Side-chain changes in a minibinder against a DUF4287 domain-containing protein

The starting design is a helical minibinder of 76 residues, set against a mostly helical face of a DUF4287 domain-containing protein. All the complexes here are computer models, and every binding outcome is a prediction drawn from them, not a measurement.

Target sequence: MTDTAQPATPATKSGVKGPASYFPSIEKKYGRPVTEWKDLIRASPLTRHMELVTWLKTEHGLGHGHANALVAHTLAEDSGR

Starting design: SKLLRRIMEEELIKELIKEGIPVDSDDPEIYAQKLIARMSPKSFKMYNELLEEIDSVDEQYEMMIEIAKAVMKANQ

Folding the sequences together gives this model.
């Protein structure tokens, strides 16, 4: 019996993907839980990754890496990718 | 600098190829979104540093599409 179906990529030491590694600093810097940021992104009429990133930067003052992490994670959750 | 940017882009491509993120679409835009979402913390930091060198959102997007094409070619 082998449990080797998963590719090596998810097998980072912590199991954390790049976007999620930013989440503690996001919550600390902006004082708002990631779940609320995800809700904002999902409520937006914008659908493309870079449109959402630009919108978070201009309207909510997020740094680029933080906005990128939130958008990448949210879109992946919603698409199953 | 443009040379530094090219070096950073090539290094990110190499790291992403090593990560072996599966190619399950022949659309580079879709694969780019998967790469961004699934890349390691190391690669994501490199990616964000590379984007800081580019002021245009359209250019940032085009660059990531080109990175995805390169990784797809290597990993398909």
């Amino acid at each position: 019996m082998t449990d080797t179906a998963q590719p090596a990529t998810p097998a980072t030491k912590s199991g954390v993907k790049g976007p999620a590694s930013y989440f503690p600093s996001i919550e600390k810097k902006y004082g708002r839980p990631v779940t609320e940021w995800k809700d904002l992104i999902r409520a937006s009429p914008l659908t493309r990754h870079m449109e959402l990133v630009t919108w978070l930067k201009t309207e909510h003052g997020l740094g680029h890496g933080h906005a990128n992490a939130l958008v990448a994670h949210t879109l992946a959750e919603d698409s199953g990718r | 600098s443009k040379l530094l940017r090219r070096i950073m882009e090539e290094e990110l491509i190499k790291e992403l190829i090593k990560e072996g993120i599966p190619v399950d679409s022949d659309d580079p835009e879709i694969y780019a979104q998967k790469l961004i979402a699934r890349m390691s913390p190391k690669s994501f930091k490199m990616y964000n540093e590379l984007l800081e060198e580019i002021d245009s959102v359209d250019e940032q997007y085009e660059m990531m599409i080109e990175i995805a094409k390169a990784v797809m070619k290597a990993n398909q």

In binder helix 3, F44 lies against target G18, P19, Y22, N68 and A69, while P41 rests on target K17, G18 and S21. Binder N48 hydrogen-bonds to target Y22 and N68. On either side, E29 in binder helix 2 forms a salt bridge with target R48, and V57 in binder helix 4 meets target M50. Each candidate is made from the incumbent, the best design so far, and compared with it.

1. Q: R38, in binder helix 2, lies against target K17, bringing two positive charges together. Is R38E predicted to weaken the interaction? A: No, it is essentially unaffected, and the starting design stays. Glutamate only grazes K17, so any relief from repulsion may be offset by lost packing.

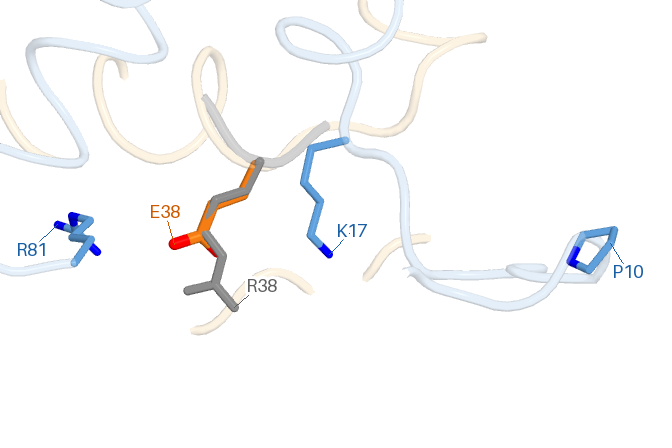
R38E near target P10, K17 and R81, with the old side chain gray, the new one orange and target residues blue. In every panel, a dashed line is a polar contact in that particular model; the text follows the consensus of the predictions, so the two can differ.

2. Q: A37, in binder helix 2, lightly brushes target K17, P19, A72 and A76. Is predicted binding preserved, improved or reduced following A37K? A: Reduced, and the change is dropped. The binder can no longer be placed reliably. A long, positive side chain may be unwelcome so near target K17.

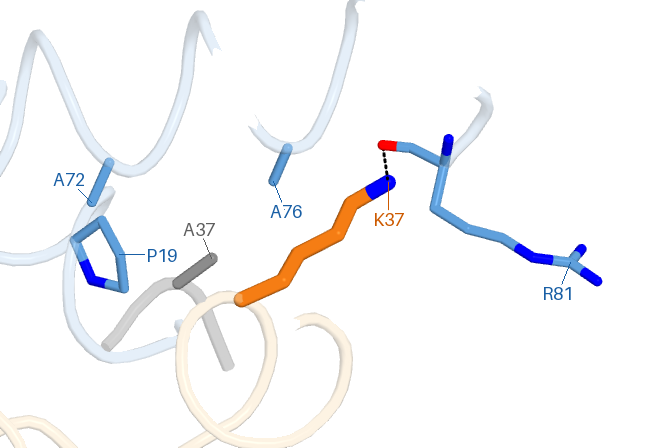
A37K with target P19, A72, A76 and R81.

3. Q: Binder loop residue M39 shares a backbone hydrogen bond with target G18, and L51 in helix 3 rests on target H64. Is M39H/L51Y predicted to be affinity-enhancing, affinity-reducing or neutral? A: Strongly affinity-reducing, so neither change is kept. No dependable arrangement of the complex emerges. Histidine might disturb the loop, or tyrosine might crowd H64, but their effects cannot be separated.

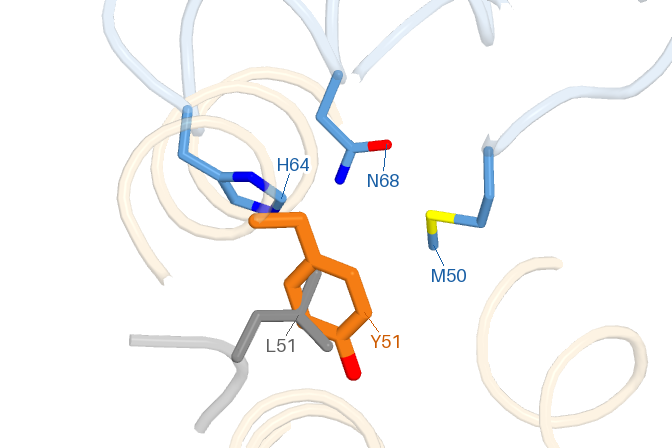
L51Y, overlaid on the earlier design's pose, with target M50, H64 and N68.

4. Q: A37E puts an acid in place of the binder alanine that skims target K17, P19, A72 and A76. Is modelled binding tighter, looser or the same? A: About the same, and alanine stays. Glutamate settles against A76. Since a longer side chain fits, lysine's trouble probably had more to do with charge than size.

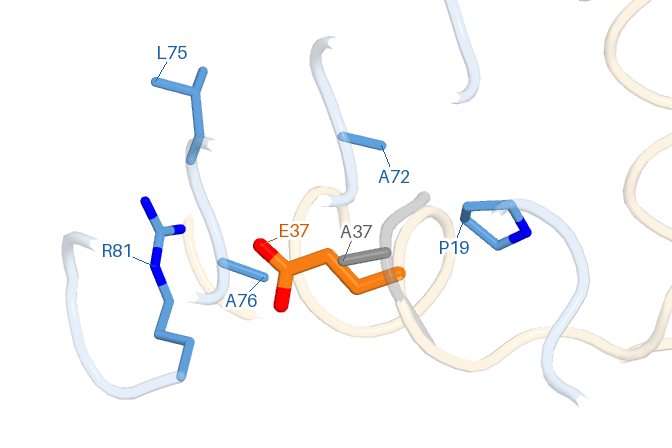
A37E among target P19, A72, L75, A76 and R81.

5. Q: K45, in binder helix 3, makes glancing contact with target Y22. Will K45M let the binder engage more strongly in the model? A: No, about as strongly, so the incumbent holds. Methionine hardly reaches Y22 either, which suggests the position is too peripheral to profit from a nonpolar side chain.

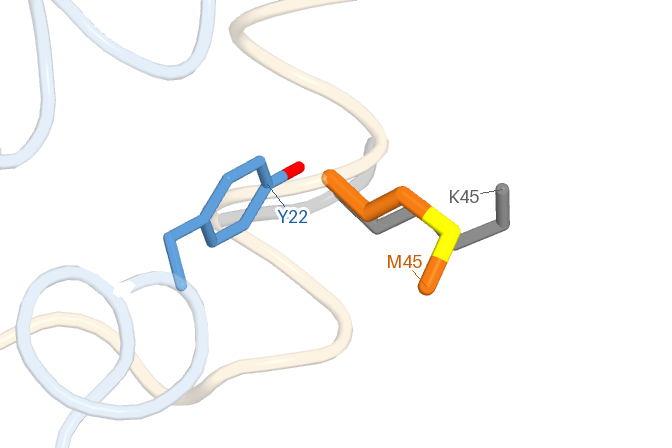
K45M beside target Y22.

6. Q: Binder M39 holds target G18 through its backbone. Is M39L expected to weaken the interaction? A: No, it is essentially unchanged, and methionine remains. The hydrogen bond survives, plausibly because leucine supports the same loop shape. Binder A37 now meets target A72 and binder Q60 meets target M50, without evident benefit.

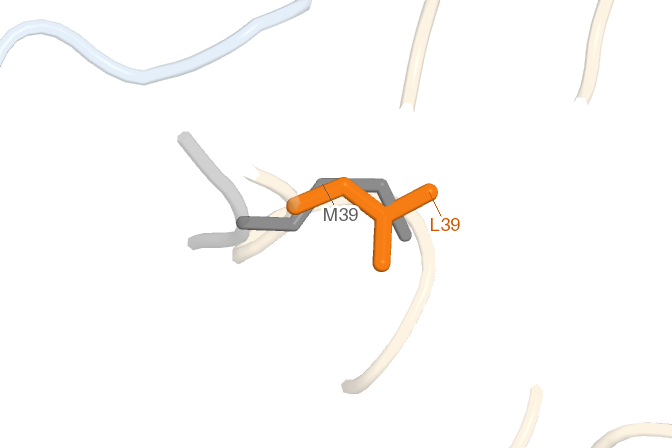
M39L, with no target residue near enough to draw.

7. Q: Y47, in binder helix 3, just reaches target M50 and N68. Is predicted binding preserved, improved or reduced when Y47F removes its hydroxyl? A: Improved, making this the incumbent. The ring's own contacts remain faint, but binder L51 and Q60 now press against M50. A less polar ring may help its neighbours close around that methionine.

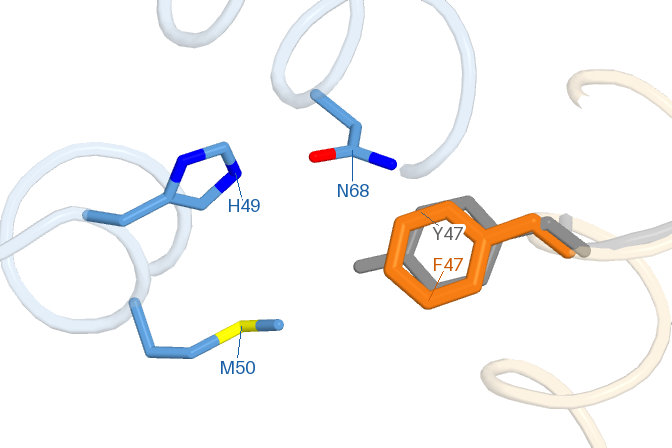
Y47F with target H49, M50 and N68.

8. Q: Binder L51 now lies against target M50 and H64. Does the prediction class L51S as affinity-enhancing, affinity-reducing or neutral? A: Affinity-enhancing, and serine is carried forward. It hydrogen-bonds to H64, while binder F47 settles onto target M50 and N68, and binder P41 reaches target V16. The small polar side chain probably suits the histidine and lets helix 3 sit closer.

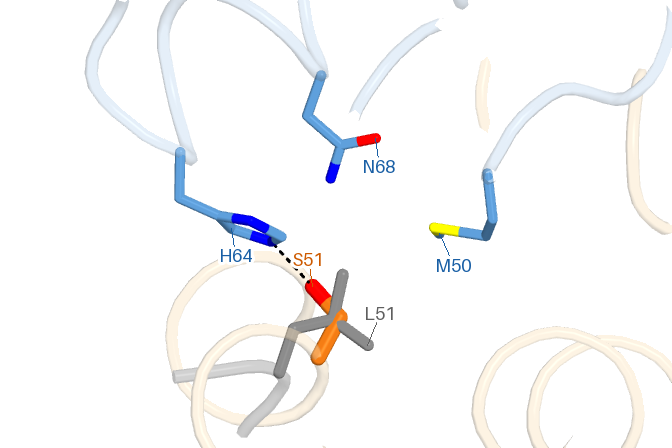
L51S with target M50, H64 and N68.

9. Q: M39R puts a positive charge on the binder loop residue whose backbone bonds to target G18. What is the computed verdict: tighter, looser or the same binding? A: Much looser, and the candidate is discarded. The model finds no trustworthy placement. As leucine was tolerated, the loop may need a nonpolar side chain to present its backbone.

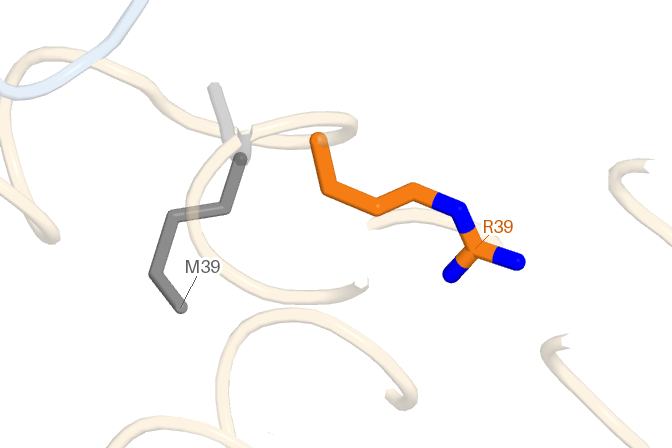
M39R overlaid on the earlier design's pose, with no target residue near enough to draw.

10. Q: I36 in binder helix 2 rests on target H49, and Q60 in helix 4 on target M50. Will I36V/Q60E give stronger predicted engagement? A: No, weaker, so the incumbent stands. The shorter valine only skims H49, while glutamate keeps the M50 contact. Binder S51 gains contacts with target H64 and N68, but binder F47 loses its packing and binder P41 leaves target V16. Either a gap at 36 or the charge at 60 could be responsible.

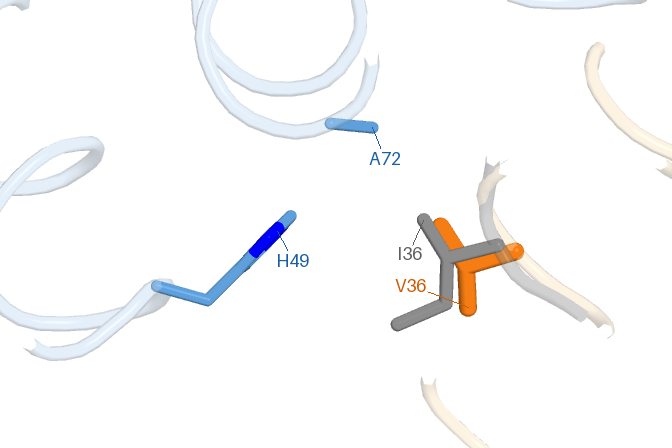
I36V with target H49 and A72.

11. Q: Y61, in binder helix 4, leans on target R48. Does Y61E weaken the modelled interaction? A: No, it tightens greatly, and this becomes the incumbent. Glutamate lies against target R48 and M50 and hydrogen-bonds to the backbone of target H49 and M50. Those two begin a helix, where exposed amide groups suit a carboxylate, so helix capping is a likely explanation. Binder Q33 also bonds to target S79 and binder N48 meets target H64, though binder P41 leaves target S21.

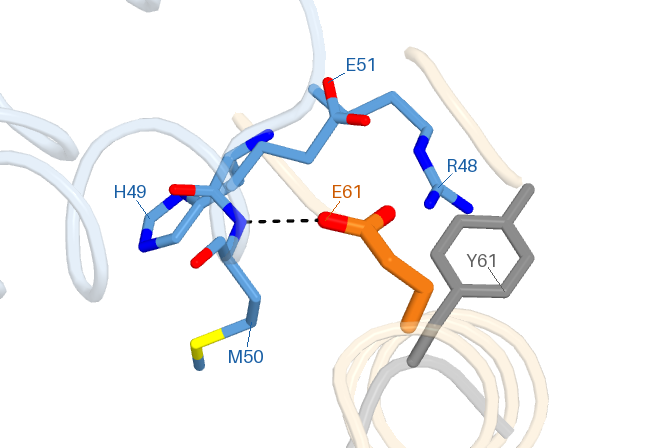
Y61E with target R48, H49, M50 and E51.

12. Q: M64, in binder helix 4, nestles against target H49 and M50. Is predicted binding preserved, improved or reduced following M64F? A: Sharply reduced, so methionine stays. Phenylalanine makes no lasting target contact. Binder E61 trades packing for a salt bridge with target R48, and the recently gained contacts of binder Q33 and N48 disappear. A rigid ring apparently cannot fit where flexible methionine does.

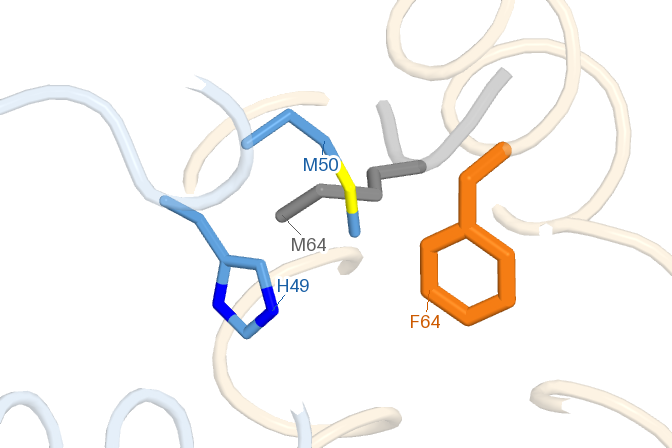
M64F with target H49 and M50.

13. Q: Binder F44 sits among target G18, P19, Y22, N68 and A69. Is F44M computed to be affinity-enhancing, affinity-reducing or neutral? A: Strongly affinity-reducing, and it is rejected. Methionine touches the same residues, but probably fills the space less well than a flat aromatic ring. Other contacts slip too, including binder F47 on target M50 and binder E61 on target R48.

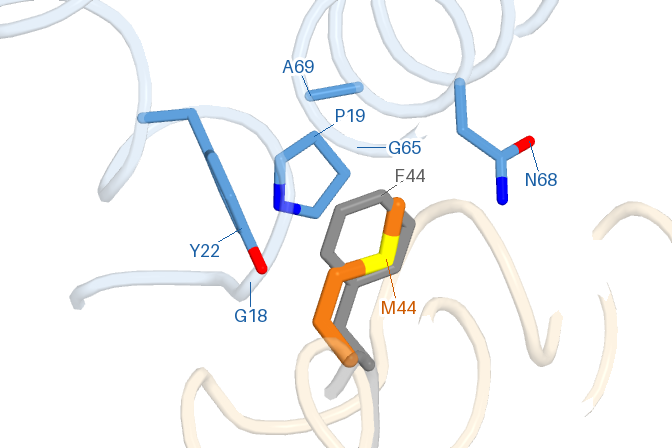
F44M among target G18, P19, Y22, G65, N68 and A69.

14. Q: Binder E61 touches target R48 and bonds to the backbone of target H49 and M50. With E61I, is predicted binding tighter, looser or the same? A: Looser, so glutamate is retained. Isoleucine still rests on R48 and M50, but its side chain cannot accept hydrogen bonds, which likely explains the loss. The salt bridge to target R48 also passes from binder D58 to binder E29.

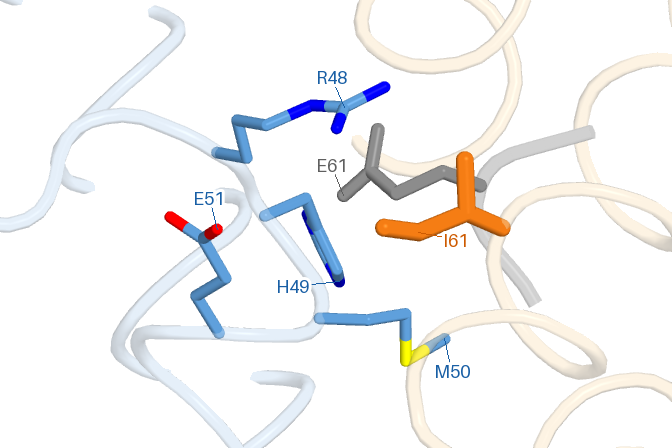
E61I with target R48, H49, M50 and E51.

15. Q: M8 in binder helix 1 has no persistent target contact, and K34 in helix 2 only brushes target G80. Will M8R/K34L let the binder engage more strongly in the model? A: Yes, and both changes enter the incumbent. R8 stays clear of the interface, while L34 lies against target A76 and R81. Binder R38 bonds to the backbone of target R81, and binder Q33 releases target S79. Leucine's nonpolar packing is a plausible contributor, but neither change is tested alone.

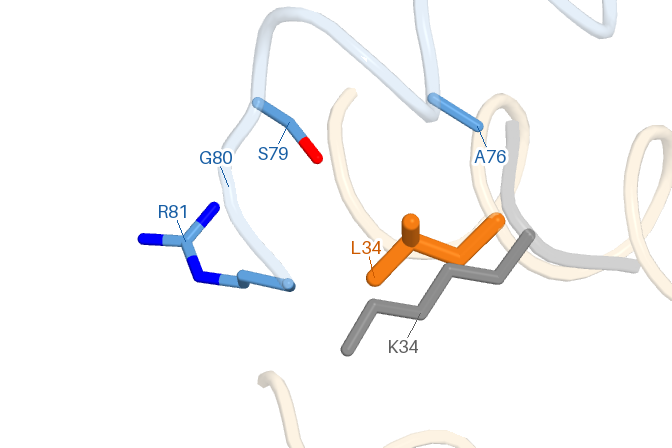
K34L with target A76, S79, G80 and R81.

16. Q: E61V puts a short, branched side chain where binder glutamate bonds to the backbone of target H49 and M50. Is it predicted to weaken the interaction? A: Yes, greatly, and glutamate stays. Valine retains only packing against M50, while binder F47 and N48 lose their packing on target N68 and H64, respectively. Like isoleucine it cannot cap the helix, and its shorter reach may add to the cost.

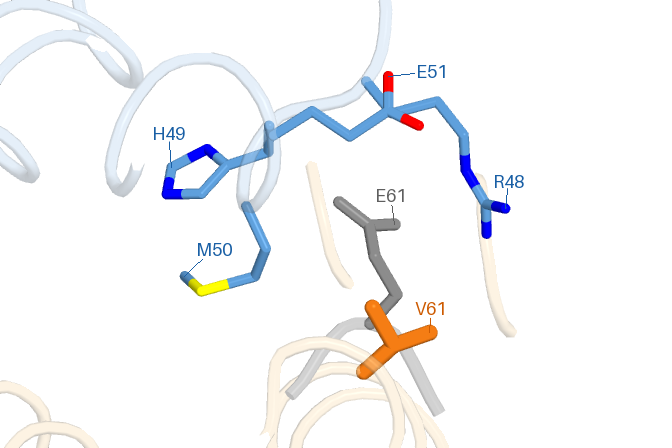
E61V with target R48, H49, M50 and E51.

17. Q: Binder A37 skims the target around A72 and A76, while binder N48 rests on target H64 and hydrogen-bonds to target N68. Is modelled binding preserved, improved or reduced following A37P/N48V? A: Reduced, and both are dropped. Proline meets A72 and A76. Valine touches target H64, G65 and N68 and bonds to H64 through its backbone, but the hydrogen bond to N68 is gone, as is binder F47's packing there. That loss, or proline straining helix 2, could outweigh the added contacts.

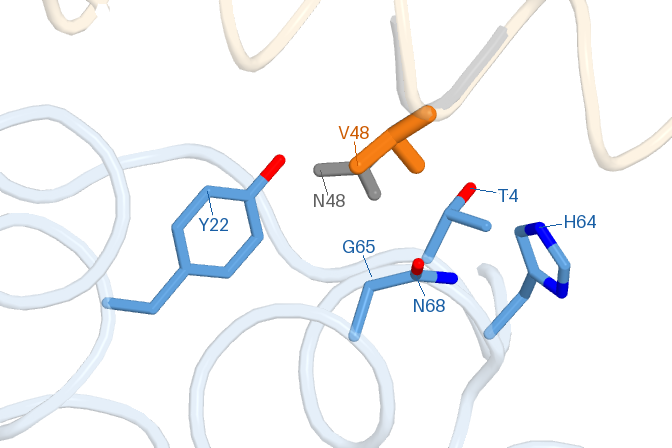
N48V with target T4, Y22, H64, G65 and N68.

18. Q: N48T swaps an amide for a hydroxyl where binder helix 3 meets target H64 and N68. Is it expected to be affinity-enhancing, affinity-reducing or neutral? A: Neutral, leaving the incumbent in place. Threonine keeps both the H64 packing and the N68 hydrogen bond, suggesting that either small polar residue serves. Binder P41 and S51 add contacts with target V16 and M50, respectively, to no clear advantage.

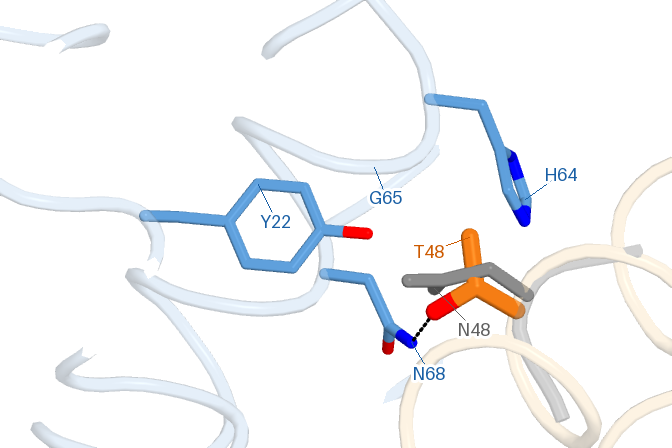
N48T with target Y22, H64, G65 and N68.

19. Q: D58, in binder helix 4, forms a salt bridge with target R48. What is the predicted verdict on D58H: tighter, looser or the same binding? A: About the same, and aspartate is kept. Histidine has no regular target contact, and binder N48 loses its packing on target H64. Binder E29 takes over the bridge to R48, which may compensate.

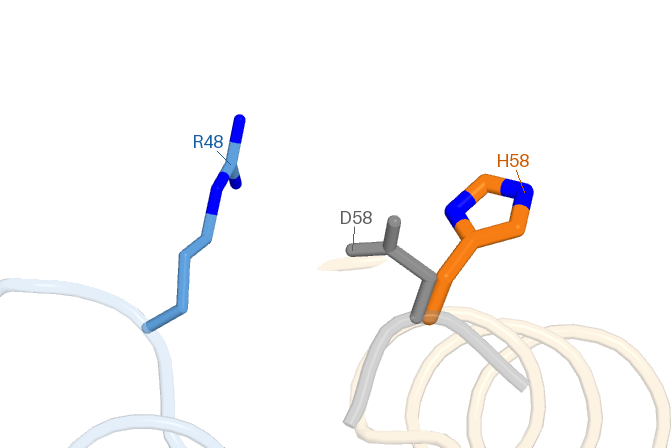
D58H beside target R48.

The best design carries M8R/K34L/Y47F/L51S/Y61E. It is predicted to bind far better than the starting design, and its interface is modelled with confidence.

Final design: SKLLRRIREEELIKELIKEGIPVDSDDPEIYAQLLIARMSPKSFKMFNELSEEIDSVDEQEEMMIEIAKAVMKANQ

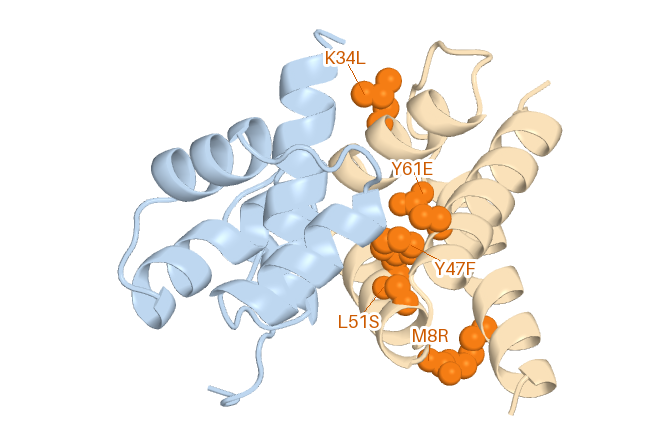
The whole final complex, with the target pale blue, the binder pale orange and side chains that differ from the start as orange spheres.

The predictions favor two anchors on the binder: phenylalanine at 44, against target P19, Y22 and their neighbours, and glutamate at 61, bonding to the backbone of target H49 and M50. Around these they favor flexible methionine at 64, phenylalanine at 47, serine at 51 to bond with target H64, and asparagine or threonine at 48 to bond with target N68. Methionine or leucine at binder position 39 preserves the backbone link to target G18. Leucine at 34 extends the interface to target A76 and R81, though its benefit is seen only together with M8R.

They disfavor arginine at binder position 39, lysine at 37, methionine at 44, phenylalanine at 64 and nonpolar replacements at 61, as well as the pairs M39H/L51Y, I36V/Q60E and A37P/N48V. The changes tried at binder positions 38, 45 and 58 matter little. In these models, the target rewards close fit and well-placed hydrogen bonds more than added nonpolar bulk or any one salt bridge.